Client: The target is a glycosyltransferase family 2 protein from Bacteroidaceae.

Target sequence: MNTPLVSIIIPAYNATEYIEAMLDCIIGQTYKNIEVILINDGSTDDTLDKIQKYASLDSRIVVLDVPNGGVSHARNLGIKRAKEENLLFFFDSDDIVDAYAVEHCINYMASNHTPCGHLWV

Starting nanobody: QVQLQESGGGLVQAGGSLRLSCAASGSISSLEFMDWDRQAPGKQRELVATIYQSGSTDYADSVKGRFTISRDNAKNTVYLQMNSLKPEDTAVYYCNAYEPISENFLKGYWGQGTQVTVSS

Predicted starting complex, target first:
Amino acid sequence: MNTPLVSIIIPAYNATEYIEAMLDCIIGQTYKNIEVILINDGSTDDTLDKIQKYASLDSRIVVLDVPNGGVSHARNLGIKRAKEENLLFFFDSDDIVDAYAVEHCINYMASNHTPCGHLWV
Amino acid sequence: QVQLQESGGGLVQAGGSLRLSCAASGSISSLEFMDWDRQAPGKQRELVATIYQSGSTDYADSVKGRFTISRDNAKNTVYLQMNSLKPEDTAVYYCNAYEPISENFLKGYWGQGTQVTVSS
């Protein structure tokens, strides 16, 4: 019954080489009730263009376009944009995950009342 | 496009107070939130305080009870009142603004920074 919203937080800096493959993995998750918070951390390549293309095709994607502040700062912005006590997942721009990663984590947490291997707040 | 100008930094003795100001080039009432961050030499940029569009505020644990963020919408200015300053508060302080361009696109702007130096 309860399918809570999951916020997936992804900082990206000069990630043109691998951002598309990672986003394909995220969009293809079996768990559908997600928001994807992409932080373009002042990229100097075409990372922003690629991120914006995905955002135009999937309304679950939110883009933060900010000056370069480093990965920790970018993650904190993603957390702040999520605002509420959503379940949080953190991925790097070069991660590759199977299609069940979020669903398995949510199911594990519901069964054990403990966080799974991905971080959340 | 939002331009931010910080002021009010300087040299102060431990235990003293400073008030930082951040003047914005346009209305701050439309911004989703504004931050003060700081960065000491050789350290990572650290969130200090946030003020949201609603007027709600949030603080880093290291400054809670000593620092107060506030705003004056008529002057398009955000303030950071810093009391009971410690040498560990020495840093460049940056004002940041986050503008919702559309429902799913947030644009961030940073100021140039103002130096705060707390001597023991």
């Amino acid at each position: 019954m309860n399918t809570p919203l999951v916020s997936i937080i992804i900082p990206a800096y000069n990630a043109t080489e691998y951002i598309e493959a990672m986003l394909d993995c995220i969009i293809g998750q079996t768990y559908k009730n997600i928001e994807v918070i992409l932080i373009n951390d002042g990229s100097t390549d075409d990372t922003l263009d690629k991120i914006q293309k995905y955002a135009s095709l999937d309304s679950r994607i939110v883009v933060l376009d900010v000056p370069n502040g480093g990965v920790s700062h970018a993650r904190n912005l993603g957390i702040k944009r999520a605002k509420e006590e959503n379940l949080l997942f953190f991925f790097d721009s070069d991660d590759i995950v199977d299609a069940y990663a979020v669903e398995h984590c949510i199911n594990y947490m519901a069964s054990n009342h403990t966080p799974c291997g991905h971080l959340w707040v | 496009q939002v331009q931010l100008q910080e002021s009010g930094g300087g040299l102060v003795q431990a235990g003293g107070s400073l008030r930082l100001s951040c003047a914005a080039s346009g209305s701050i009432s439309s911004l989703e939130f504004m931050d003060w961050d700081r960065q000491a030499p050789g350290k990572q940029r650290e969130l200090v305080a946030t003020i949201y569009q609603s007027g709600s505020t949030d603080y880093a644990d290291s400054v809670k009870g000593r620092f107060t963020i506030s705003r004056d919408n008529a002057k398009n200015t955000v303030y950071l009142q810093m009391n009971s300053l410690k040498p560990e508060d020495t840093a460049v302080y940056y004002c940041n603004a986050y503008e919702p361009i559309s429902e799913n696109f947030l644009k961030g702007y940073w100021g140039q920074g103002t130096q705060v130096t707390v001597s023991s």

Consultant: Every structure and outcome here is a prediction, not an experimental measurement.

Client: Numbering sequentially along each chain, is the nanobody mutant with F33V, D35W, Y52Q and N104Y a gain or a loss for binding?

Consultant: A large predicted loss. In the starting binder, F33 and Y52 rest against target K80, D35 forms a salt bridge with it, and N104 shares a backbone hydrogen bond with target V63. The mutant cannot be placed reliably. Dismantling the surroundings of K80 is a plausible cause, but no mutation is isolated.

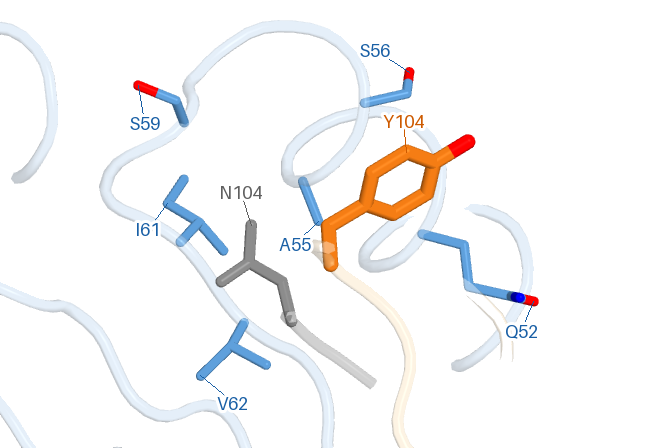
N104Y near target S59, I61 and V62, with the old side chain gray, the new one orange and target residues blue. These views use one predicted model apiece and draw its polar contacts as dashes; a bond that most other predictions lack is treated as absent in the text.

Client: Should I prioritize F33M, Y98R, F105S and L106I together?

Consultant: No, predicted binding falls sharply. The binder gives up aromatic packing from F33 on target K80, Y98 on V66 and L77, and F105 on V63 and D65, and the replacements make little contact. Its D35 salt bridge also goes. I106 keeps its backbone bonds and reaches target R81, so the lost rings seem the likelier problem.

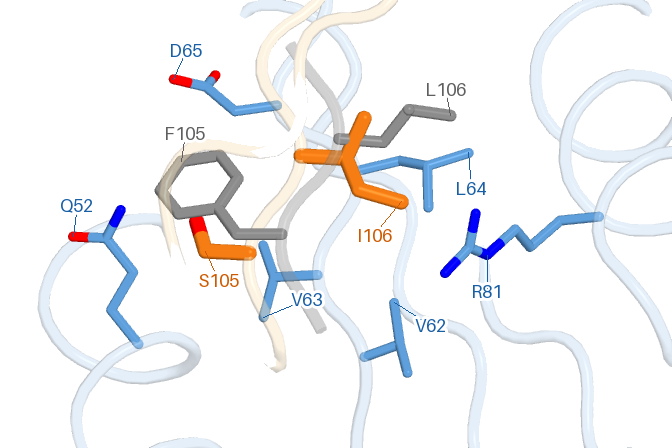
L106I and F105S beside target V63, L64, D65 and R81.

Client: Does D35Q make this a weaker binder?

Consultant: Yes, it is predicted to be weaker. Neutral glutamine only grazes target L77 and K80, and binder F33, T50 and Y52 each lose an interaction with that lysine. Binder D58 picks up a salt bridge to K80, but the charge seems more useful at position 35.

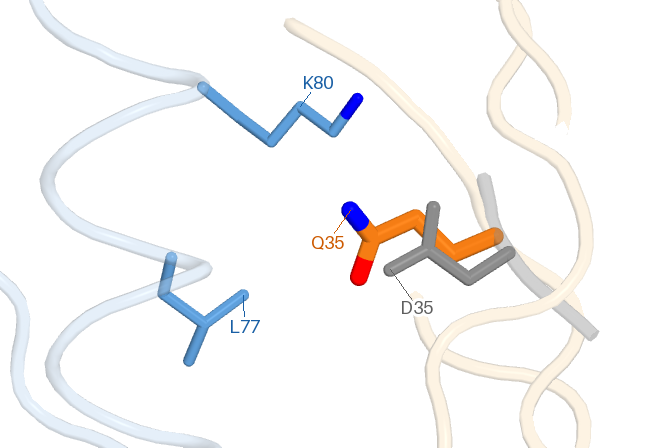
D35Q beside target L77 and K80.

Client: Is N104R a gain or a loss?

Consultant: A predicted gain, so this mutant becomes the parent, the design that further mutations build on. Arginine in the binder's CDR3 loop keeps the backbone bond to target V63, lies against S59 and V62, and hydrogen-bonds to the target backbone at A55, D58 and I61. Its length and donor-rich tip probably reach carbonyls that asparagine cannot.

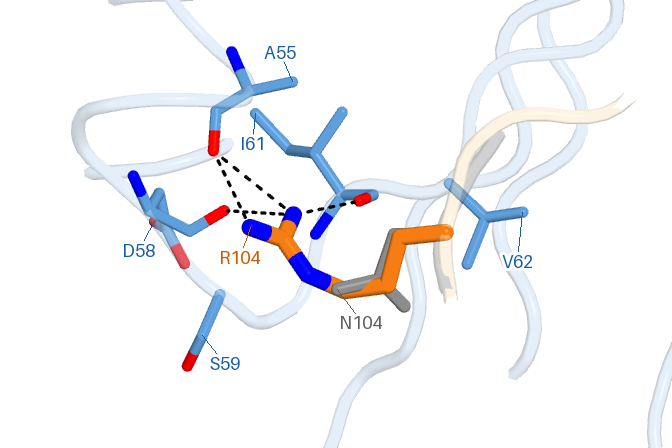
N104R among target A55, D58, S59, I61 and V62.

Client: Should I prioritize G108M when choosing binders to make?

Consultant: No, expected binding drops steeply. Binder G108 forms a backbone hydrogen bond with target D65, whereas the mutant has no dependable bound arrangement. Glycine's small size or flexibility may suit this close approach.

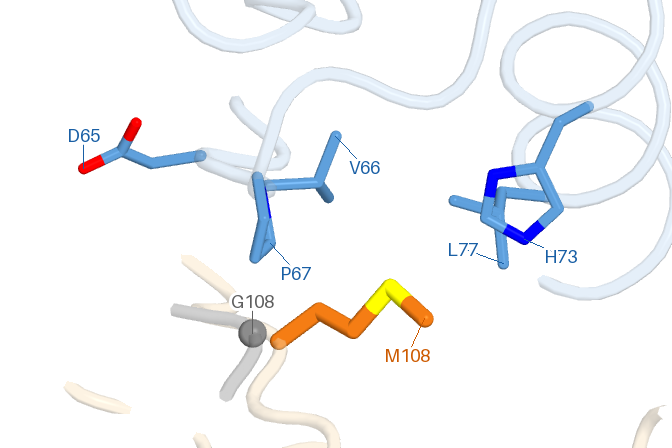
G108M near target D65, V66 and P67.

Client: Does R104W weaken the binder?

Consultant: Yes, greatly, by prediction, and its position on the target becomes uncertain. Tryptophan is bulky and has a single side-chain donor, so it presumably cannot reproduce arginine's bonds to the target backbone.

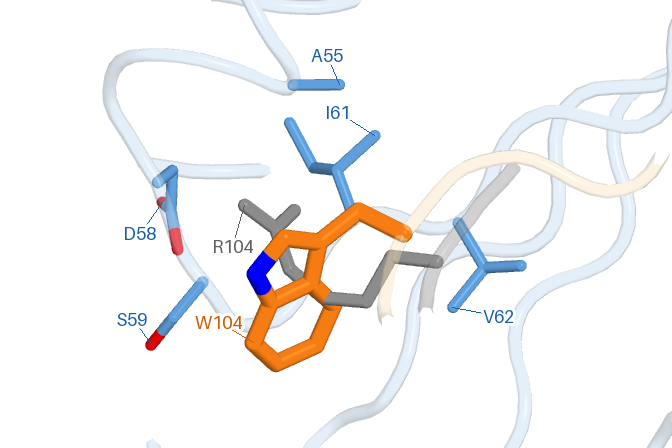
R104W near target A55, D58 and I61.

Client: Would you call L106P a gain or a loss?

Consultant: A heavy loss in computed binding. Binder L106 pairs its backbone with target V63 and D65, like a neighboring strand. Proline still touches target L64 and bonds to D65, but the V63 bond disappears, consistent with its missing amide hydrogen. Binder Y52 and F105 also lose packing.

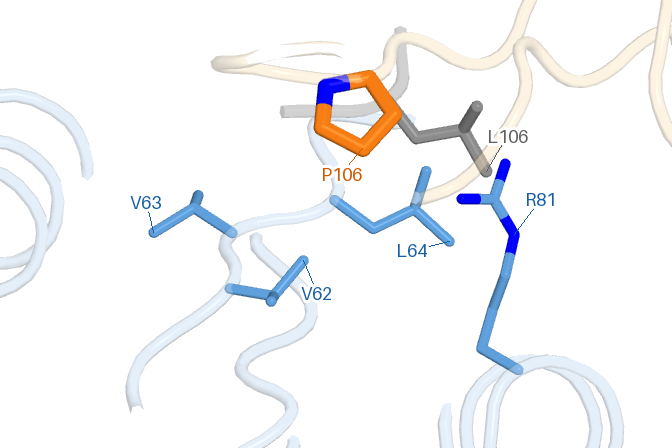
L106P beside target V62, V63 and L64.

Client: Does K107Y deserve priority?

Consultant: No, modelled binding falls a long way. Binder K107 forms a salt bridge with target D65, while tyrosine merely leans against it, suggesting that the charge matters. Binder R104 also loses its bond to target D58.

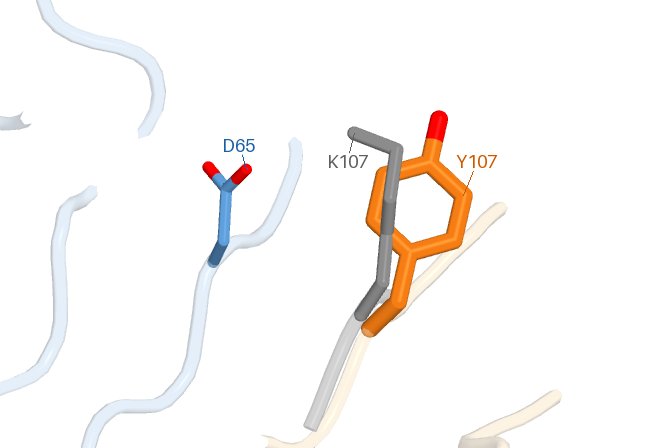
K107Y beside target D65.

Client: Does F105Y make binding weaker?

Consultant: No, it is predicted to be stronger, and F105Y joins N104R in the parent. The ring stays against target V63 and D65, reaches target Q52, and adds a hydrogen bond to D65. The hydroxyl probably helps by supplying a polar partner without sacrificing packing. Elsewhere, binder Q44 gains a bond to target S72.

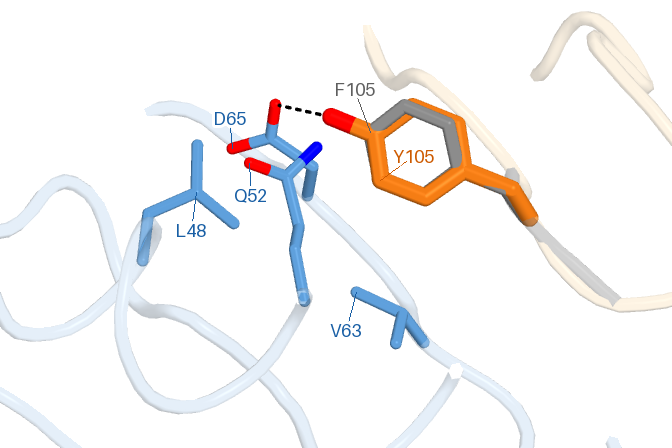
F105Y among target Q52, V63 and D65.

Client: Is F33W a gain or a loss, in your view?

Consultant: Neither; the prediction is a wash, and the parent stays. Binder F33 now touches target L77 and K80, whereas tryptophan touches only K80. The larger ring apparently offers no advantage.

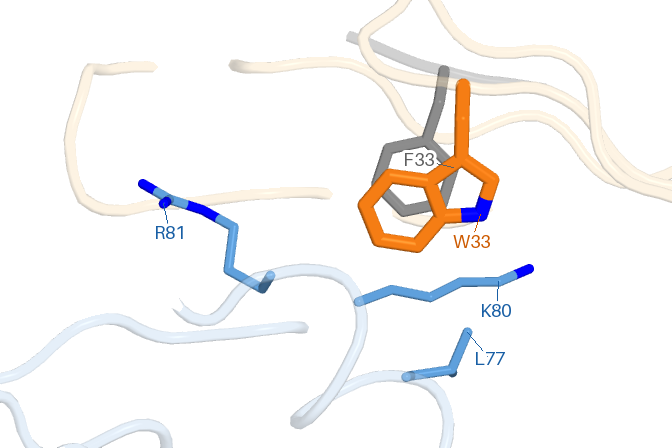
F33W beside target L77, K80 and R81.

Client: Should I prioritize the mutant with Y52H, R104M, G108M and Y109M?

Consultant: No, predicted binding is far lower. Binder M104 lacks arginine's bonds to target A55, D58 and I61, H52 only brushes target K80, and M109 loses a marginal contact with target P67. Here M108 keeps its backbone bond and touches target V66 and P67, so methionine can fit. The blame cannot be assigned to one mutation.

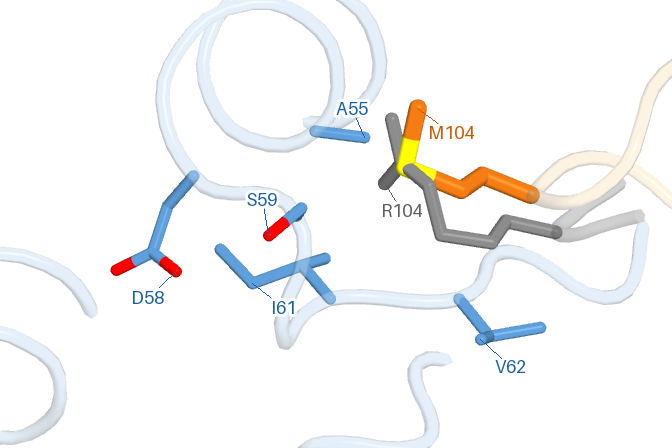
R104M near target A55, D58, S59 and I61.

Client: Does the binder mutation D58E weaken binding?

Consultant: No, computed binding is about unchanged, and the parent keeps aspartate. That residue has no consistent target contact. The longer glutamate approaches the similarly charged target E84, apparently at little cost.

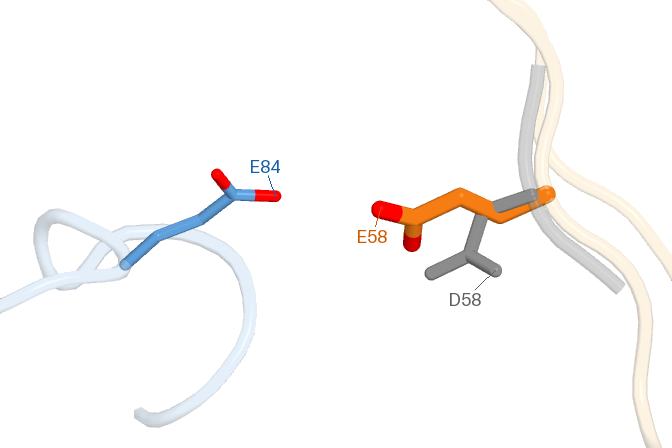
Binder D58E near target E84.

Client: Is G108P a gain or a loss?

Consultant: A large predicted loss, with no trustworthy placement on the target. Proline restricts the backbone and cannot donate a hydrogen bond, so it may disrupt glycine's pairing with target D65.

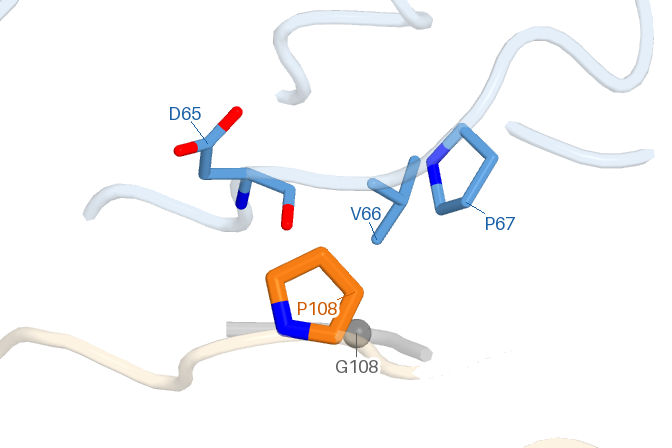
G108P laid onto the parent's pose, beside target D65, V66 and P67.

Client: Should F33K, Y98F, E103K and Y105T together be a priority?

Consultant: No, expected binding is much poorer. Binder K33 scarcely meets target K80, F98 only skims target V66 and L77, and K103 loses a backbone bond to target R81. T105 retains only its contact with target V63, and the binder's D35 salt bridge goes. Added positive charge near K80 and R81 could contribute, as could lost packing.

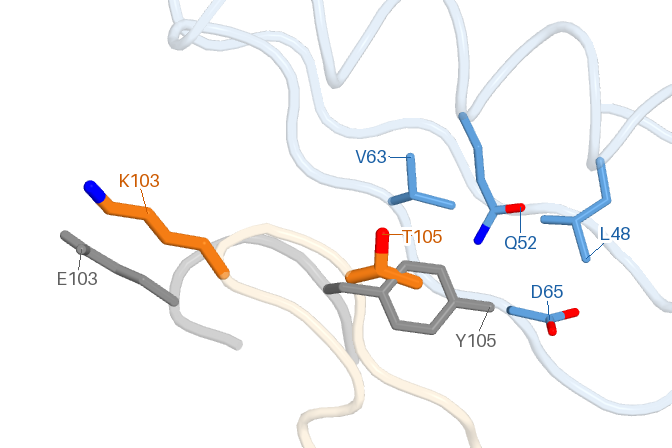
Y105T and E103K, with target Q52, V63 and D65.

Client: Does combining Y52F, T57L, N96D and L106I give a weaker binder?

Consultant: No, a stronger one by prediction, and all four enter the parent. Binder I106 preserves the backbone pairing and packing against target L64 while adding contact with R81. F52 still rests on target K80, L57 has no lasting contact, and D96 only grazes target H73. Binder Y105 loses contact with target Q52. These small shifts do not clearly explain the gain, and L106I, also present in an earlier losing mutant, cannot take sole credit.

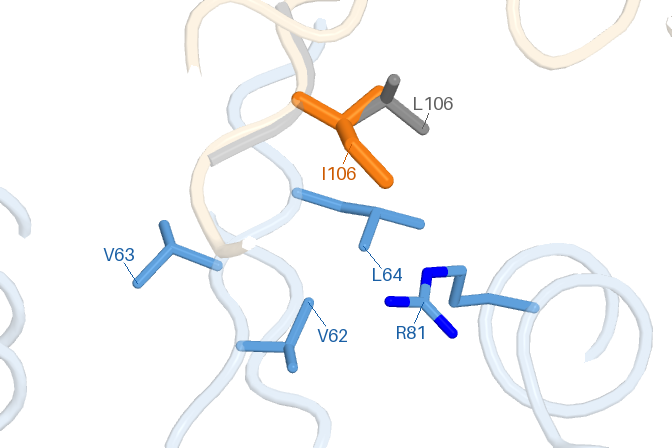
L106I beside target V63, L64 and R81.

Client: Is F33L a gain or a loss?

Consultant: A predicted loss. Leucine keeps contact with target K80 but not L77, while binder L47 gains contacts with target H73 and N76. Tryptophan also loses L77 without a penalty, so an aromatic face against K80 may be what matters.

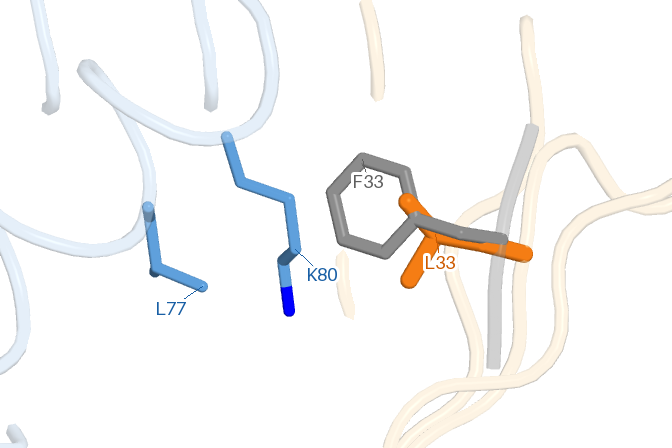
F33L beside target L77 and K80.

Client: Which design comes out best overall?

Consultant: The one carrying Y52F, T57L, N96D, N104R, F105Y and L106I, which is predicted to bind far better than the start.

Final sequence: QVQLQESGGGLVQAGGSLRLSCAASGSISSLEFMDWDRQAPGKQRELVATIFQSGSLDYADSVKGRFTISRDNAKNTVYLQMNSLKPEDTAVYYCDAYEPISERYIKGYWGQGTQVTVSS

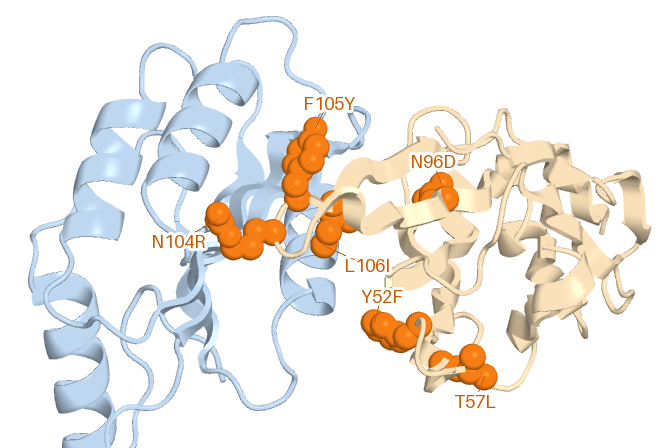
The final complex, with the target pale blue, the binder pale orange and side chains that differ from the start as orange spheres.

Client: What does this target want from a binder?

Consultant: The predictions favor a CDR3 whose backbone pairs with target V63 and D65 through binder positions 104, 106 and 108. Along it, they favor arginine at 104 to reach the target backbone, tyrosine at 105 to pack and bond to D65, isoleucine or leucine at 106 against target L64, a positive charge at 107, and glycine at 108.

Around target K80, they favor an acidic binder D35, a hydrogen bond from T50, and aromatic rings at 33 and probably 52. Binder Y98 covers target V66 and L77, though it is never varied alone. Binder E32 pairs with target R81, and framework D37, R45 and W110 meet target H73, but alternatives there are untested.

The predictions argue against proline in the paired stretch, methionine at 108, tryptophan at 104, leucine at 33, and removing the charges at 35 or 107.